# Tuning an antibody Fv against a siderophore-interacting protein

The target is a siderophore-interacting protein from the Pseudomonas syringae group, possibly a single domain of it: TCGTWTWAVRDMFDSYLLIGDETAIPAIARRLEALPANRAALVVVEVANPQEQQVFFSAAQVDVIWIVRGEQNLLDVTRRLEMPEGKLYAWVATESALSRKLRRVLLDEFGLEEEFVKAAGYWKLDSTEE

The starting binder is an antibody Fv: VH: QVQLVQSGAEVKKPGSSVKVSCKASGYTFARYYMHWVRQAPGQGLEWIGYIYLLRGIIEYNQKFKDKATITADESTNTAYMELSSLRSEDTAVYYCARLRINTAYWGQGTLVTVSS VL: DIQMTQSPSTLSASVGDRVTITCSASSSVGYIHWYQQKPGKAPKLLIYTANKLASGVPARFSGSGSGTEFTLTISSLQPDDFATYYCHQFSPYTNTFGQGTKVEVK

Co-folded model of the target and the binder:
Amino acid sequence: TCGTWTWAVRDMFDSYLLIGDETAIPAIARRLEALPANRAALVVVEVANPQEQQVFFSAAQVDVIWIVRGEQNLLDVTRRLEMPEGKLYAWVATESALSRKLRRVLLDEFGLEEEFVKAAGYWKLDSTEE
Amino acid sequence: QVQLVQSGAEVKKPGSSVKVSCKASGYTFARYYMHWVRQAPGQGLEWIGYIYLLRGIIEYNQKFKDKATITADESTNTAYMELSSLRSEDTAVYYCARLRINTAYWGQGTLVTVSS
Amino acid sequence: DIQMTQSPSTLSASVGDRVTITCSASSSVGYIHWYQQKPGKAPKLLIYTANKLASGVPARFSGSGSGTEFTLTISSLQPDDFATYYCHQFSPYTNTFGQGTKVEVK
Repeated sequence: TCGTWTWAVRDMFDSYLLIGDETAIPAIARRLEALPANRAALVVVEVANPQEQQVFFSAAQVDVIWIVRGEQNLLDVTRRLEMPEGKLYAWVATESALSRKLRRVLLDEFGLEEEFVKAAGYWKLDSTEE
Repeated sequence: QVQLVQSGAEVKKPGSSVKVSCKASGYTFARYYMHWVRQAPGQGLEWIGYIYLLRGIIEYNQKFKDKATITADESTNTAYMELSSLRSEDTAVYYCARLRINTAYWGQGTLVTVSS
Repeated sequence: DIQMTQSPSTLSASVGDRVTITCSASSSVGYIHWYQQKPGKAPKLLIYTANKLASGVPARFSGSGSGTEFTLTISSLQPDDFATYYCHQFSPYTNTFGQGTKVEVK
């Protein structure tokens, strides 16, 4: 999406998990900027090199995990996460196949509810949408 | 509030073993990594390893892989670290700690003294 | 596998001094934390992820750096700041502490 959180998502949850690559950084930044002070966010961003790292601005408590592609594996890091406390909403924006794998981990291994996980591919290897 | 309370000091003979406990309260025990760290007299901190029950993960510093065994009991919210084949250089304060990206909680430490 | 080297090992300073401690990693690291430890006490988290203050830590403490070189600064040393400081490489896979820097009264 080009916007930020829906009203319901911003109001209903205590904490947020945002997972993406460098192409998702603008969308992640907008979402973090829209959070109120009483919220917490955990951000996991995979980048090609450390120079892509940047500071995010938010009223909320934000912790960022930067992964350098080839040095660490985003799927493995996600499996090892300590999930944020409280009622949690997860937002995933990576390549389509990886987004589906990450969604499976969040649902099947961490037990998040389907309606509390949004996973969308930001780019695809072919033109056909699954 | 998060509290980590460790078992009391131990005096051991070389060649024996010791099991240090760390009882956690104030949070959901299985959802967080529990770390073990040691500090020999007059020396710095050394990371030993951690356990994360939710994901079934146990990892060790290679230096301690054949020395330490980390376990936990979710029913009692207690982490354990057993040290085997004790030698005098194993004399140290051993800490459990809940270490996260933005917070840290430490137990009070358990002194293990190995003397003949 | 990552070695963390602190400099200096010991530092003598007076109240009011600006104190700088460095931490060098043998290879690029994702996260550096700084801890303060006083004799007989467990370490206390001061700085997380290189440059963010932990809860309750005075603003005179600051951290900076990236990659392999990191700095802890105390802008105006107070009596409560005489202690040993450790950098800590924190990672989902590995953890390494620096050897420590003792800040003592001159």

The site centers on a helix carrying D76, V77, R79 and R80, which runs into a loop with L81, E82 and E85. It is flanked by E109 and F110, also helical, and by a strand from Q61 to W66. The heavy chain (HC) covers the loop and reaches F110, while the light chain (LC) meets the strand and the helix.

Binder residues carry HC or LC, and unprefixed residues are the target's; numbering is sequential along each chain, not by an antibody scheme. All structures here are computed, so every effect on binding is a prediction, not a measurement. Each step mutates the working design, the best so far, and is compared with it.

## 1. HC Y52F and LC Y93E

HC Y52, in CDR-H2, rests against L81 and hydrogen-bonds to its backbone. LC Y93, in CDR-L3, lies across Q72, D76, V77 and R80, bonding to D76.

The variant scores about level with the start, which remains the working design. HC F52 only grazes E109, and LC E93 finds no lasting partner. The Fv sits in a different pose, so the tie says little about either tyrosine's value in the original one.

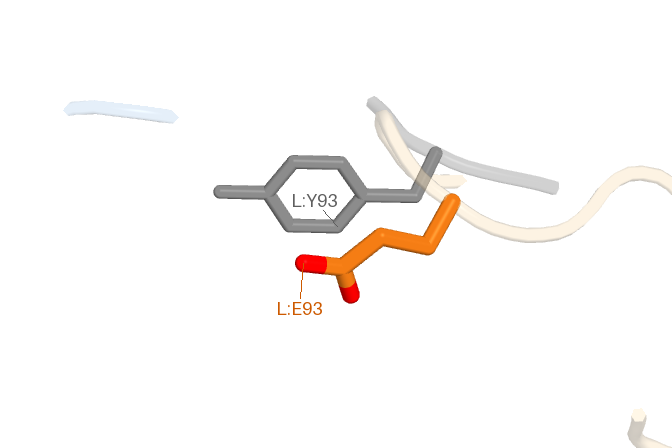
LC Y93E with the old binder laid onto the new pose, old side chain gray and new orange; target residues, blue in these close-ups, are too distant to appear. The close-ups each come from a single predicted structure, whose polar contacts are dashed; a bond that most other predictions lack is treated as absent in the text.

## 2. HC R100Y and LC Y31N

HC R100, in CDR-H3, forms a salt bridge with E82. LC Y31, in CDR-L1, leans on I65.

This pair scores above the start and becomes the working design. HC Y100 still lies against E82 but now hydrogen-bonds to its backbone, while LC N31 merely brushes V64. The backbone bond may more than repay an exposed salt bridge, though the two mutations share the result.

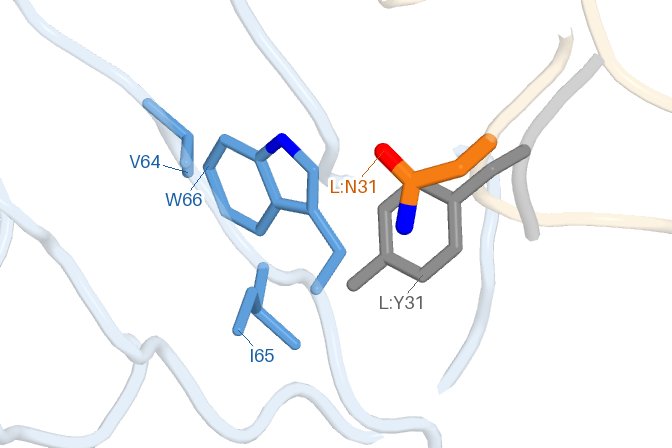
LC Y31N beside V64, I65 and W66.

## 3. HC R31K and HC Y52D

HC R31, in CDR-H1, hydrogen-bonds to the backbone of M83, and HC Y52 holds L81.

The result falls far below the working design. No reliable pose emerges, so there are no new contacts to read. Aspartate is probably too short to replace the ring and brings negative charge near E82, but the lysine may contribute too.

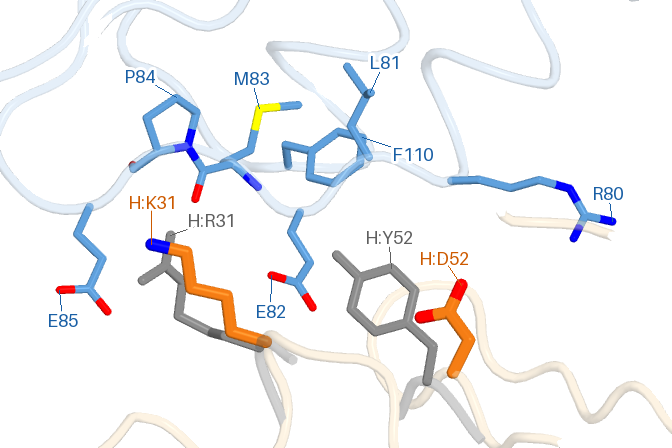
HC R31K and HC Y52D laid onto the earlier pose, near L81, E82 and M83.

## 4. HC R31K and HC Y100F

HC R31, bonded to M83, again becomes lysine, and HC Y100 gives up the hydroxyl with which it can bond to the E82 backbone.

The variant scores below the working design. HC K31 hardly reaches E82, and HC F100 keeps the ring contact without the hydrogen bond. Both conservative swaps cost a bond to the loop's backbone, and either could explain the drop.

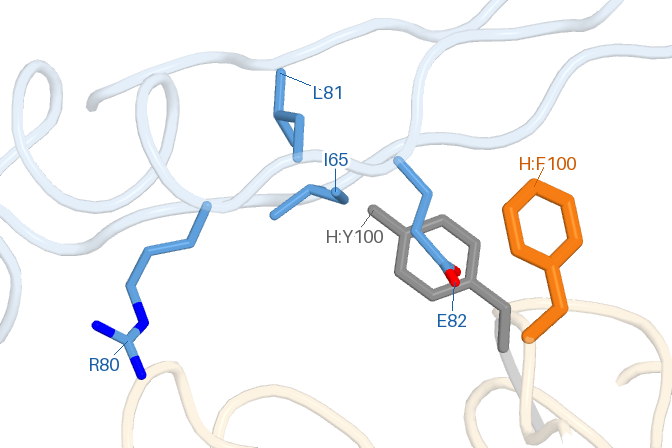
HC Y100F with I65, R80, L81 and E82.

## 5. HC Y32F and LC Y93A

HC Y32, in CDR-H1, touches E82 and hydrogen-bonds to E85. LC Y93 covers Q72, D76 and R80, bonding to D76.

Again the design scores below the working one. HC F32 retains only E82, and LC A93 skims its old partners. LC S91 gains a bond to Q72, while LC Y48 loses one to Q61. Removing hydrogen-bond donors from two carboxylates, along with a ring's worth of packing, is the likely cost.

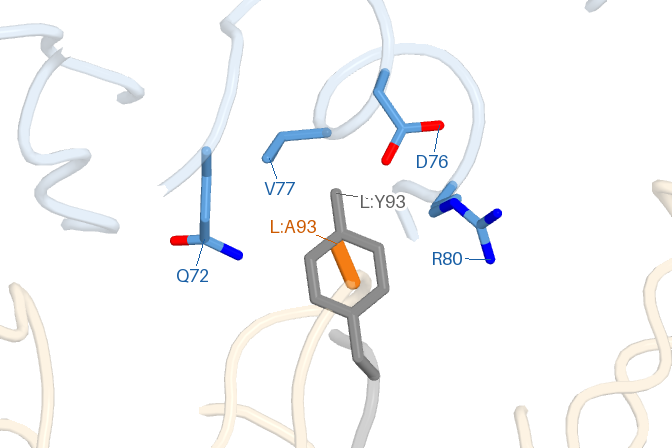
LC Y93A facing Q72, D76, V77 and R80.

## 6. HC Y33K and HC N102T

HC Y33, in CDR-H1, lies against E82, bonds to it through its own backbone, and also bonds to the R80 backbone. HC N102, in CDR-H3, hydrogen-bonds to D63.

The score is essentially unchanged, and the working design stays. HC K33 reproduces the tyrosine's contacts, suggesting that a long side chain with a donor tip can serve here. HC T102 shifts to Q61. Elsewhere, bonds to Q53, M83 and E109 appear while others to R80 and D76 go, perhaps cancelling out.

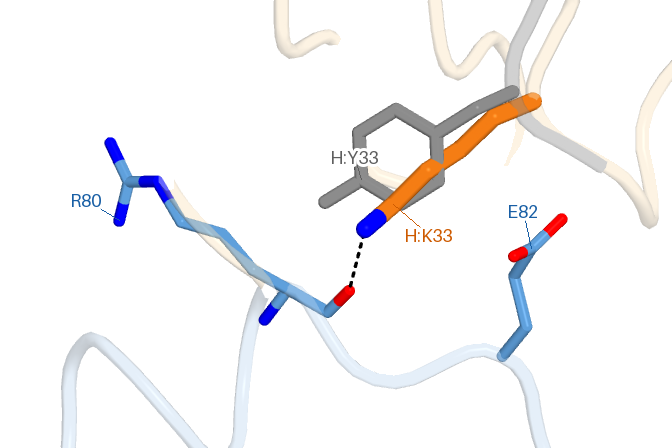
HC Y33K next to R80 and E82.

## 7. HC Y33N and LC P92D

HC Y33, which spans R80 and E82, is shortened. LC P92, in CDR-L3, sits against V77 and R80.

This combination scores far below the working design. HC N33 keeps E82 but no longer bonds to the R80 backbone, and LC D92 only grazes Q72. HC Y50 also loses its bond to R80, and LC Y48 its bond to Q61. New HC R31 contacts with P84 and E85 apparently cannot offset the looser hold on R80.

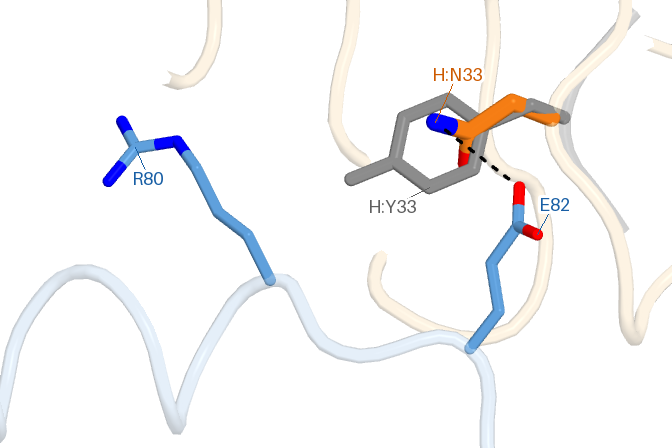
HC Y33N with R80 and E82.

## 8. HC R55G and HC L99F

HC R55, in CDR-H2, bonds to the R79 backbone, lies against F110 and forms a salt bridge with E109, despite the like charge of R79 nearby. HC L99, in CDR-H3, scarcely contacts E82.

The variant lands far below the working design, without a dependable pose. Glycine removes everything the arginine supplied, which seems the likelier cause, although a bulkier HC F99 could also disturb its loop.

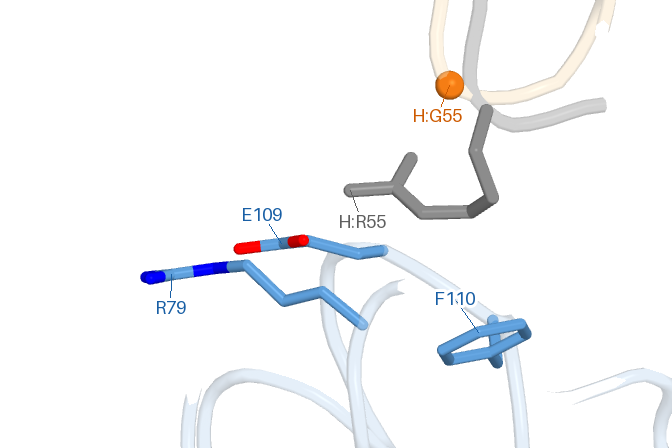
HC R55G laid onto the earlier pose, beside R79, E109 and F110.

## 9. HC R55E and HC I101K

The charge of HC R55, the partner of E109, is reversed. HC I101, in CDR-H3, rests against D63 and becomes lysine.

These mutations also score far below the working design, and the placement is uncertain. One might expect glutamate to suit R79 and lysine to suit D63. However, glutamate would face E109 and cannot donate a hydrogen bond to the R79 backbone, plausibly outweighing any attraction.

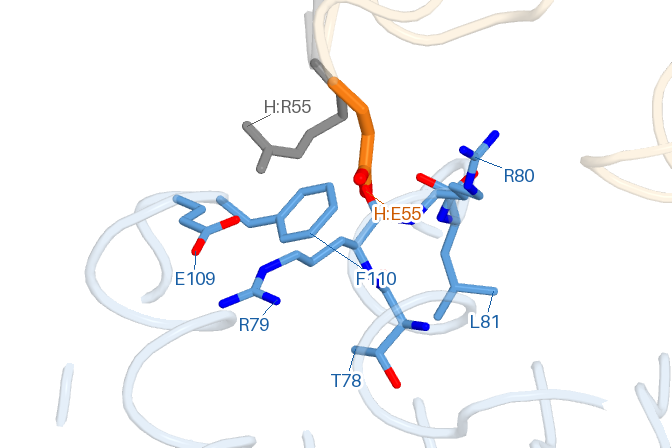
HC R55E laid onto the earlier pose, among R79, R80, E109 and F110.

## 10. HC Y32R and LC G30Q

HC Y32 touches E82 and bonds to E85. LC G30, in CDR-L1, has no consistent contact with the target.

The pair scores above the working design and replaces it. HC R32 forms a salt bridge with E85 and bonds to the M83 backbone, and HC R98 gains a salt bridge with E82. LC Q30 reaches I65 and W66, bonding to the W66 backbone. LC Y93 lets go of D76. Positive charge at the acidic loop and a new hold on the strand could both help.

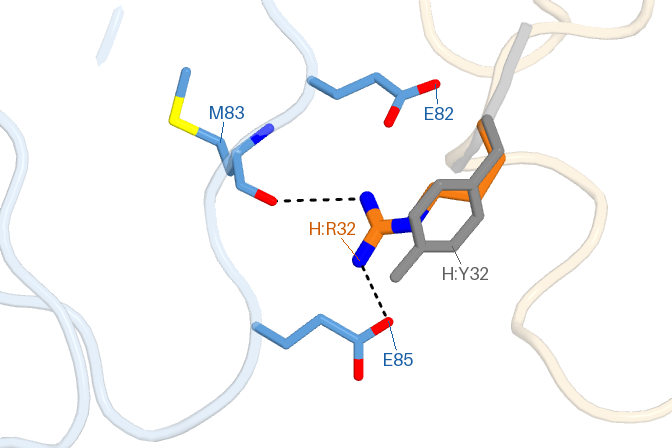
HC Y32R with E82, M83 and E85.

## 11. HC Y33D and LC Y48D

HC Y33 contacts and bonds to both R80 and E82. LC Y48, a framework residue, hydrogen-bonds to Q61.

With both replaced, the design scores far below the working one and has no trustworthy pose. Aspartate lacks tyrosine's reach and donor group, and HC D33 would put negative charge beside E82. The two effects cannot be separated.

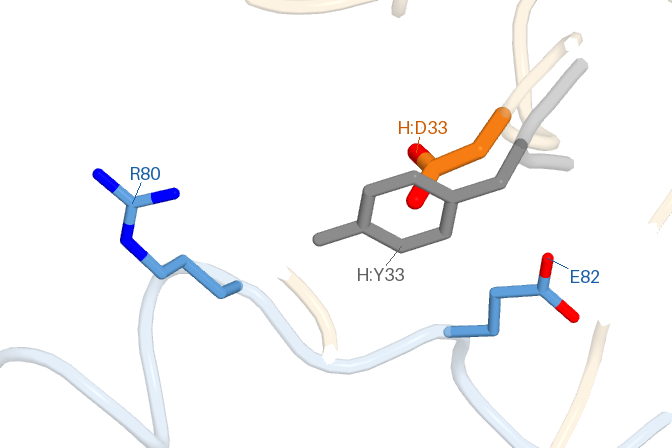
HC Y33D laid onto the earlier pose, near R80 and E82.

## 12. HC Y52K and HC R55K

HC Y52 lies against L81 and E82 and bonds to the L81 backbone. HC R55 links R79, E109 and F110.

The double lysine scores far below the working design, and its position on the target is unresolved. Lysine preserves the charge at HC 55 but not the flat guanidinium that can bond in several directions. Shape may therefore matter, though losing the HC Y52 ring could also account for this.

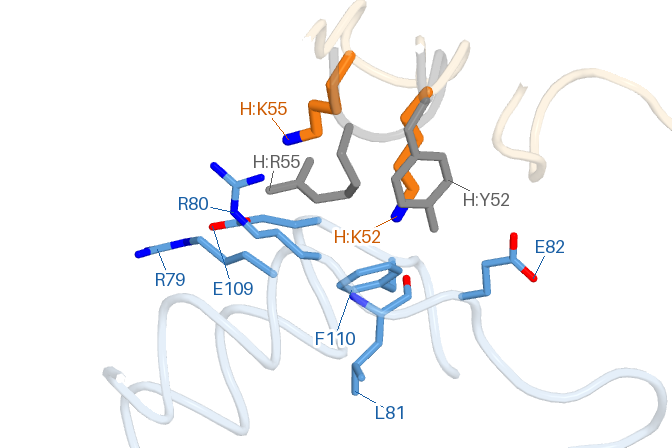
HC Y52K and HC R55K laid onto the earlier pose, with R79, L81, E82, E109 and F110.

## 13. HC R32Y and HC Y100R

Both positions revert to their starting residues. HC R32 engages E85 and the M83 backbone, and HC Y100 bonds to the E82 backbone.

The reversion scores below the working design. HC Y32 makes a neutral hydrogen bond to E85. HC R100 regains its salt bridge with E82, but HC R98 loses its own, and the LC Q30 bond to W66 goes. This supports the two earlier HC mutations as a pair, without apportioning credit.

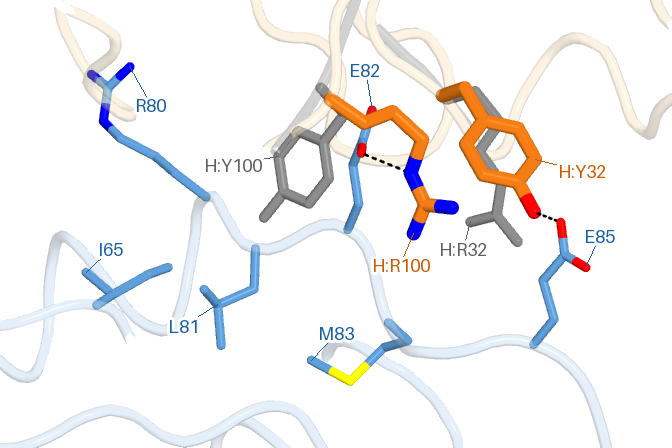
HC R32Y and HC Y100R around E82, M83 and E85.

## 14. HC I57W and HC Y100F

HC I57, in CDR-H2, rests against R80, and HC Y100 bonds to the E82 backbone.

The outcome is far below the working design. HC W57 spreads over R79 and R80, but HC Y52 loses its packing against L81, and HC R55 against F110. HC F100 again lacks the backbone bond, and LC Q30 trades its W66 bond for one to Q53. The tryptophan's bulk may displace its neighbors, compounding the missing hydroxyl.

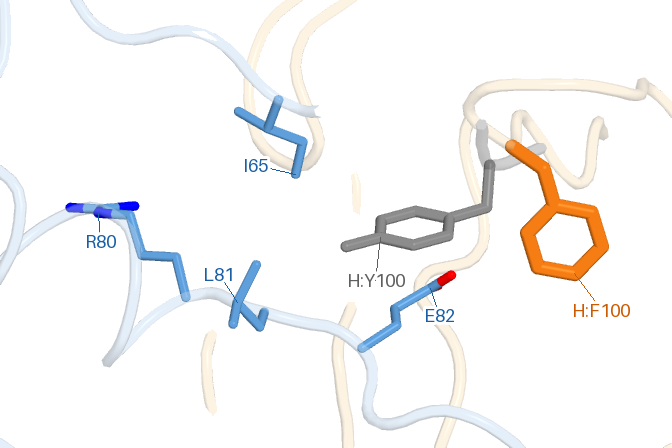
HC Y100F beside I65, R80, L81 and E82.

## 15. HC R55G and HC R98S

HC R55 forms a salt bridge with E109, and HC R98, in CDR-H3, forms one with E82.

Removing both leaves the variant far below the working design, with no convincing pose. Two acidic patches presumably lose their partners at once. HC R55G has now fared this way with two different companions, which points toward it without isolating it.

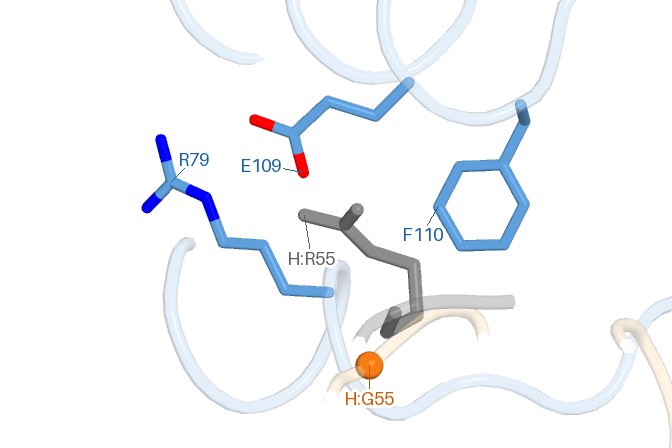
HC R55G near R79, E109 and F110.

## 16. HC R55P and LC Y93W

HC R55 holds R79, E109 and F110, while LC Y93 now lies against Q72, V77 and R80.

The variant scores below the working design. HC P55 makes no stable contact, LC W93 loses R80, and HC L54 leaves F110. HC R31 instead picks up F110 and the E109 backbone. That partial stand-in may explain why the drop is smaller than with other replacements of HC R55.

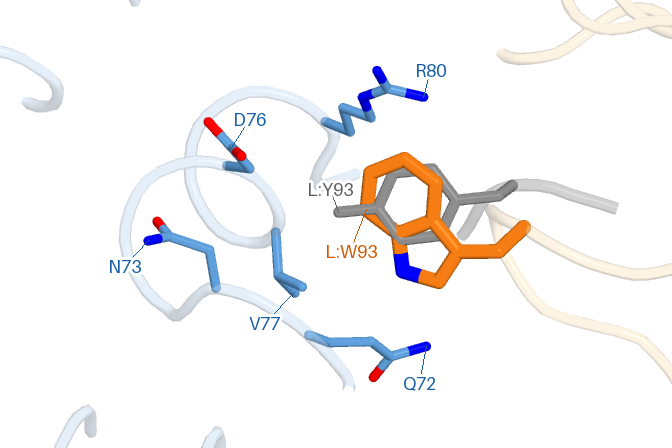
LC Y93W with Q72, D76, V77 and R80.

## 17. HC R32K and LC P92L

HC R32 touches E82, pairs with E85 and bonds to the M83 backbone. LC P92 sits against R80.

This pair scores above the working design and is carried forward. HC K32 keeps the E85 salt bridge but gives up M83. LC L92 stays against R80 and bonds to it through its backbone. HC Y52 also gains R80, and LC Y93 recovers its bond to D76. Replacing proline may let CDR-L3 settle better on the helix, though the lysine's share is unknown.

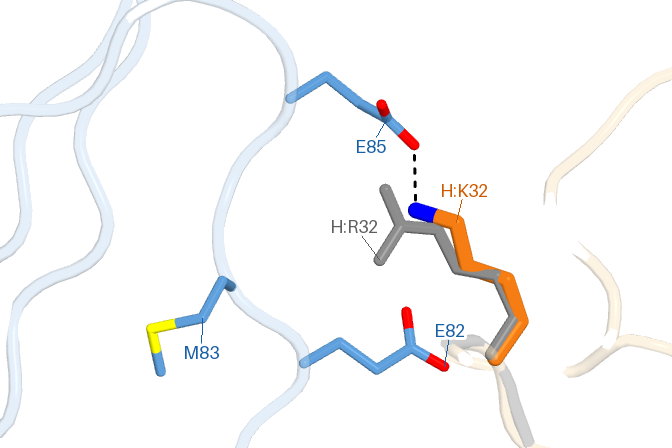
HC R32K with E82, M83 and E85.

## The final design

The design from step 17 is the best overall. It carries HC Y32K, HC R100Y, LC G30Q, LC Y31N and LC P92L, scores far above the start, and has a confidently predicted interface.

Its sequence is: VH: QVQLVQSGAEVKKPGSSVKVSCKASGYTFARKYMHWVRQAPGQGLEWIGYIYLLRGIIEYNQKFKDKATITADESTNTAYMELSSLRSEDTAVYYCARLYINTAYWGQGTLVTVSS VL: DIQMTQSPSTLSASVGDRVTITCSASSSVQNIHWYQQKPGKAPKLLIYTANKLASGVPARFSGSGSGTEFTLTISSLQPDDFATYYCHQFSLYTNTFGQGTKVEVK

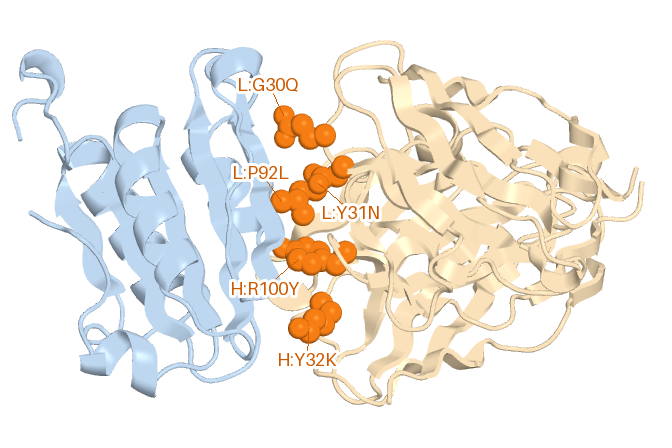
The final complex, target pale blue and binder pale orange, with side chains that differ from the start as orange spheres.

## What this target wants

The predictions favor a binder that surrounds R80 and hydrogen-bonds to the backbone from R79 to E82. HC R55, HC Y33, HC Y52 and HC Y100 supply those bonds, so long side chains with donor groups suit these positions. Arginine is favored at HC 55, where it also engages E109 and, with HC L54, F110. Tyrosine suits the others, with lysine apparently tolerated at HC 33.

The acidic loop favors positive partners: lysine or arginine at HC 32 for E85, and HC R98 for E82. Around R80, the modeled hold comes from HC Y50, HC I57, HC E59, LC L92 and LC Y93, the last also bonding to D76. Along the strand, the polar groups of LC Q30, LC Y48, LC K52 and HC N102 make the hydrogen bonds.

The predictions argue against replacing HC R55, putting short or acidic residues at HC 33, charging HC 52, removing the HC Y100 hydroxyl, and placing tryptophan at HC 57 or aspartate at LC 92. Since every mutation comes paired with another, these preferences remain inferences.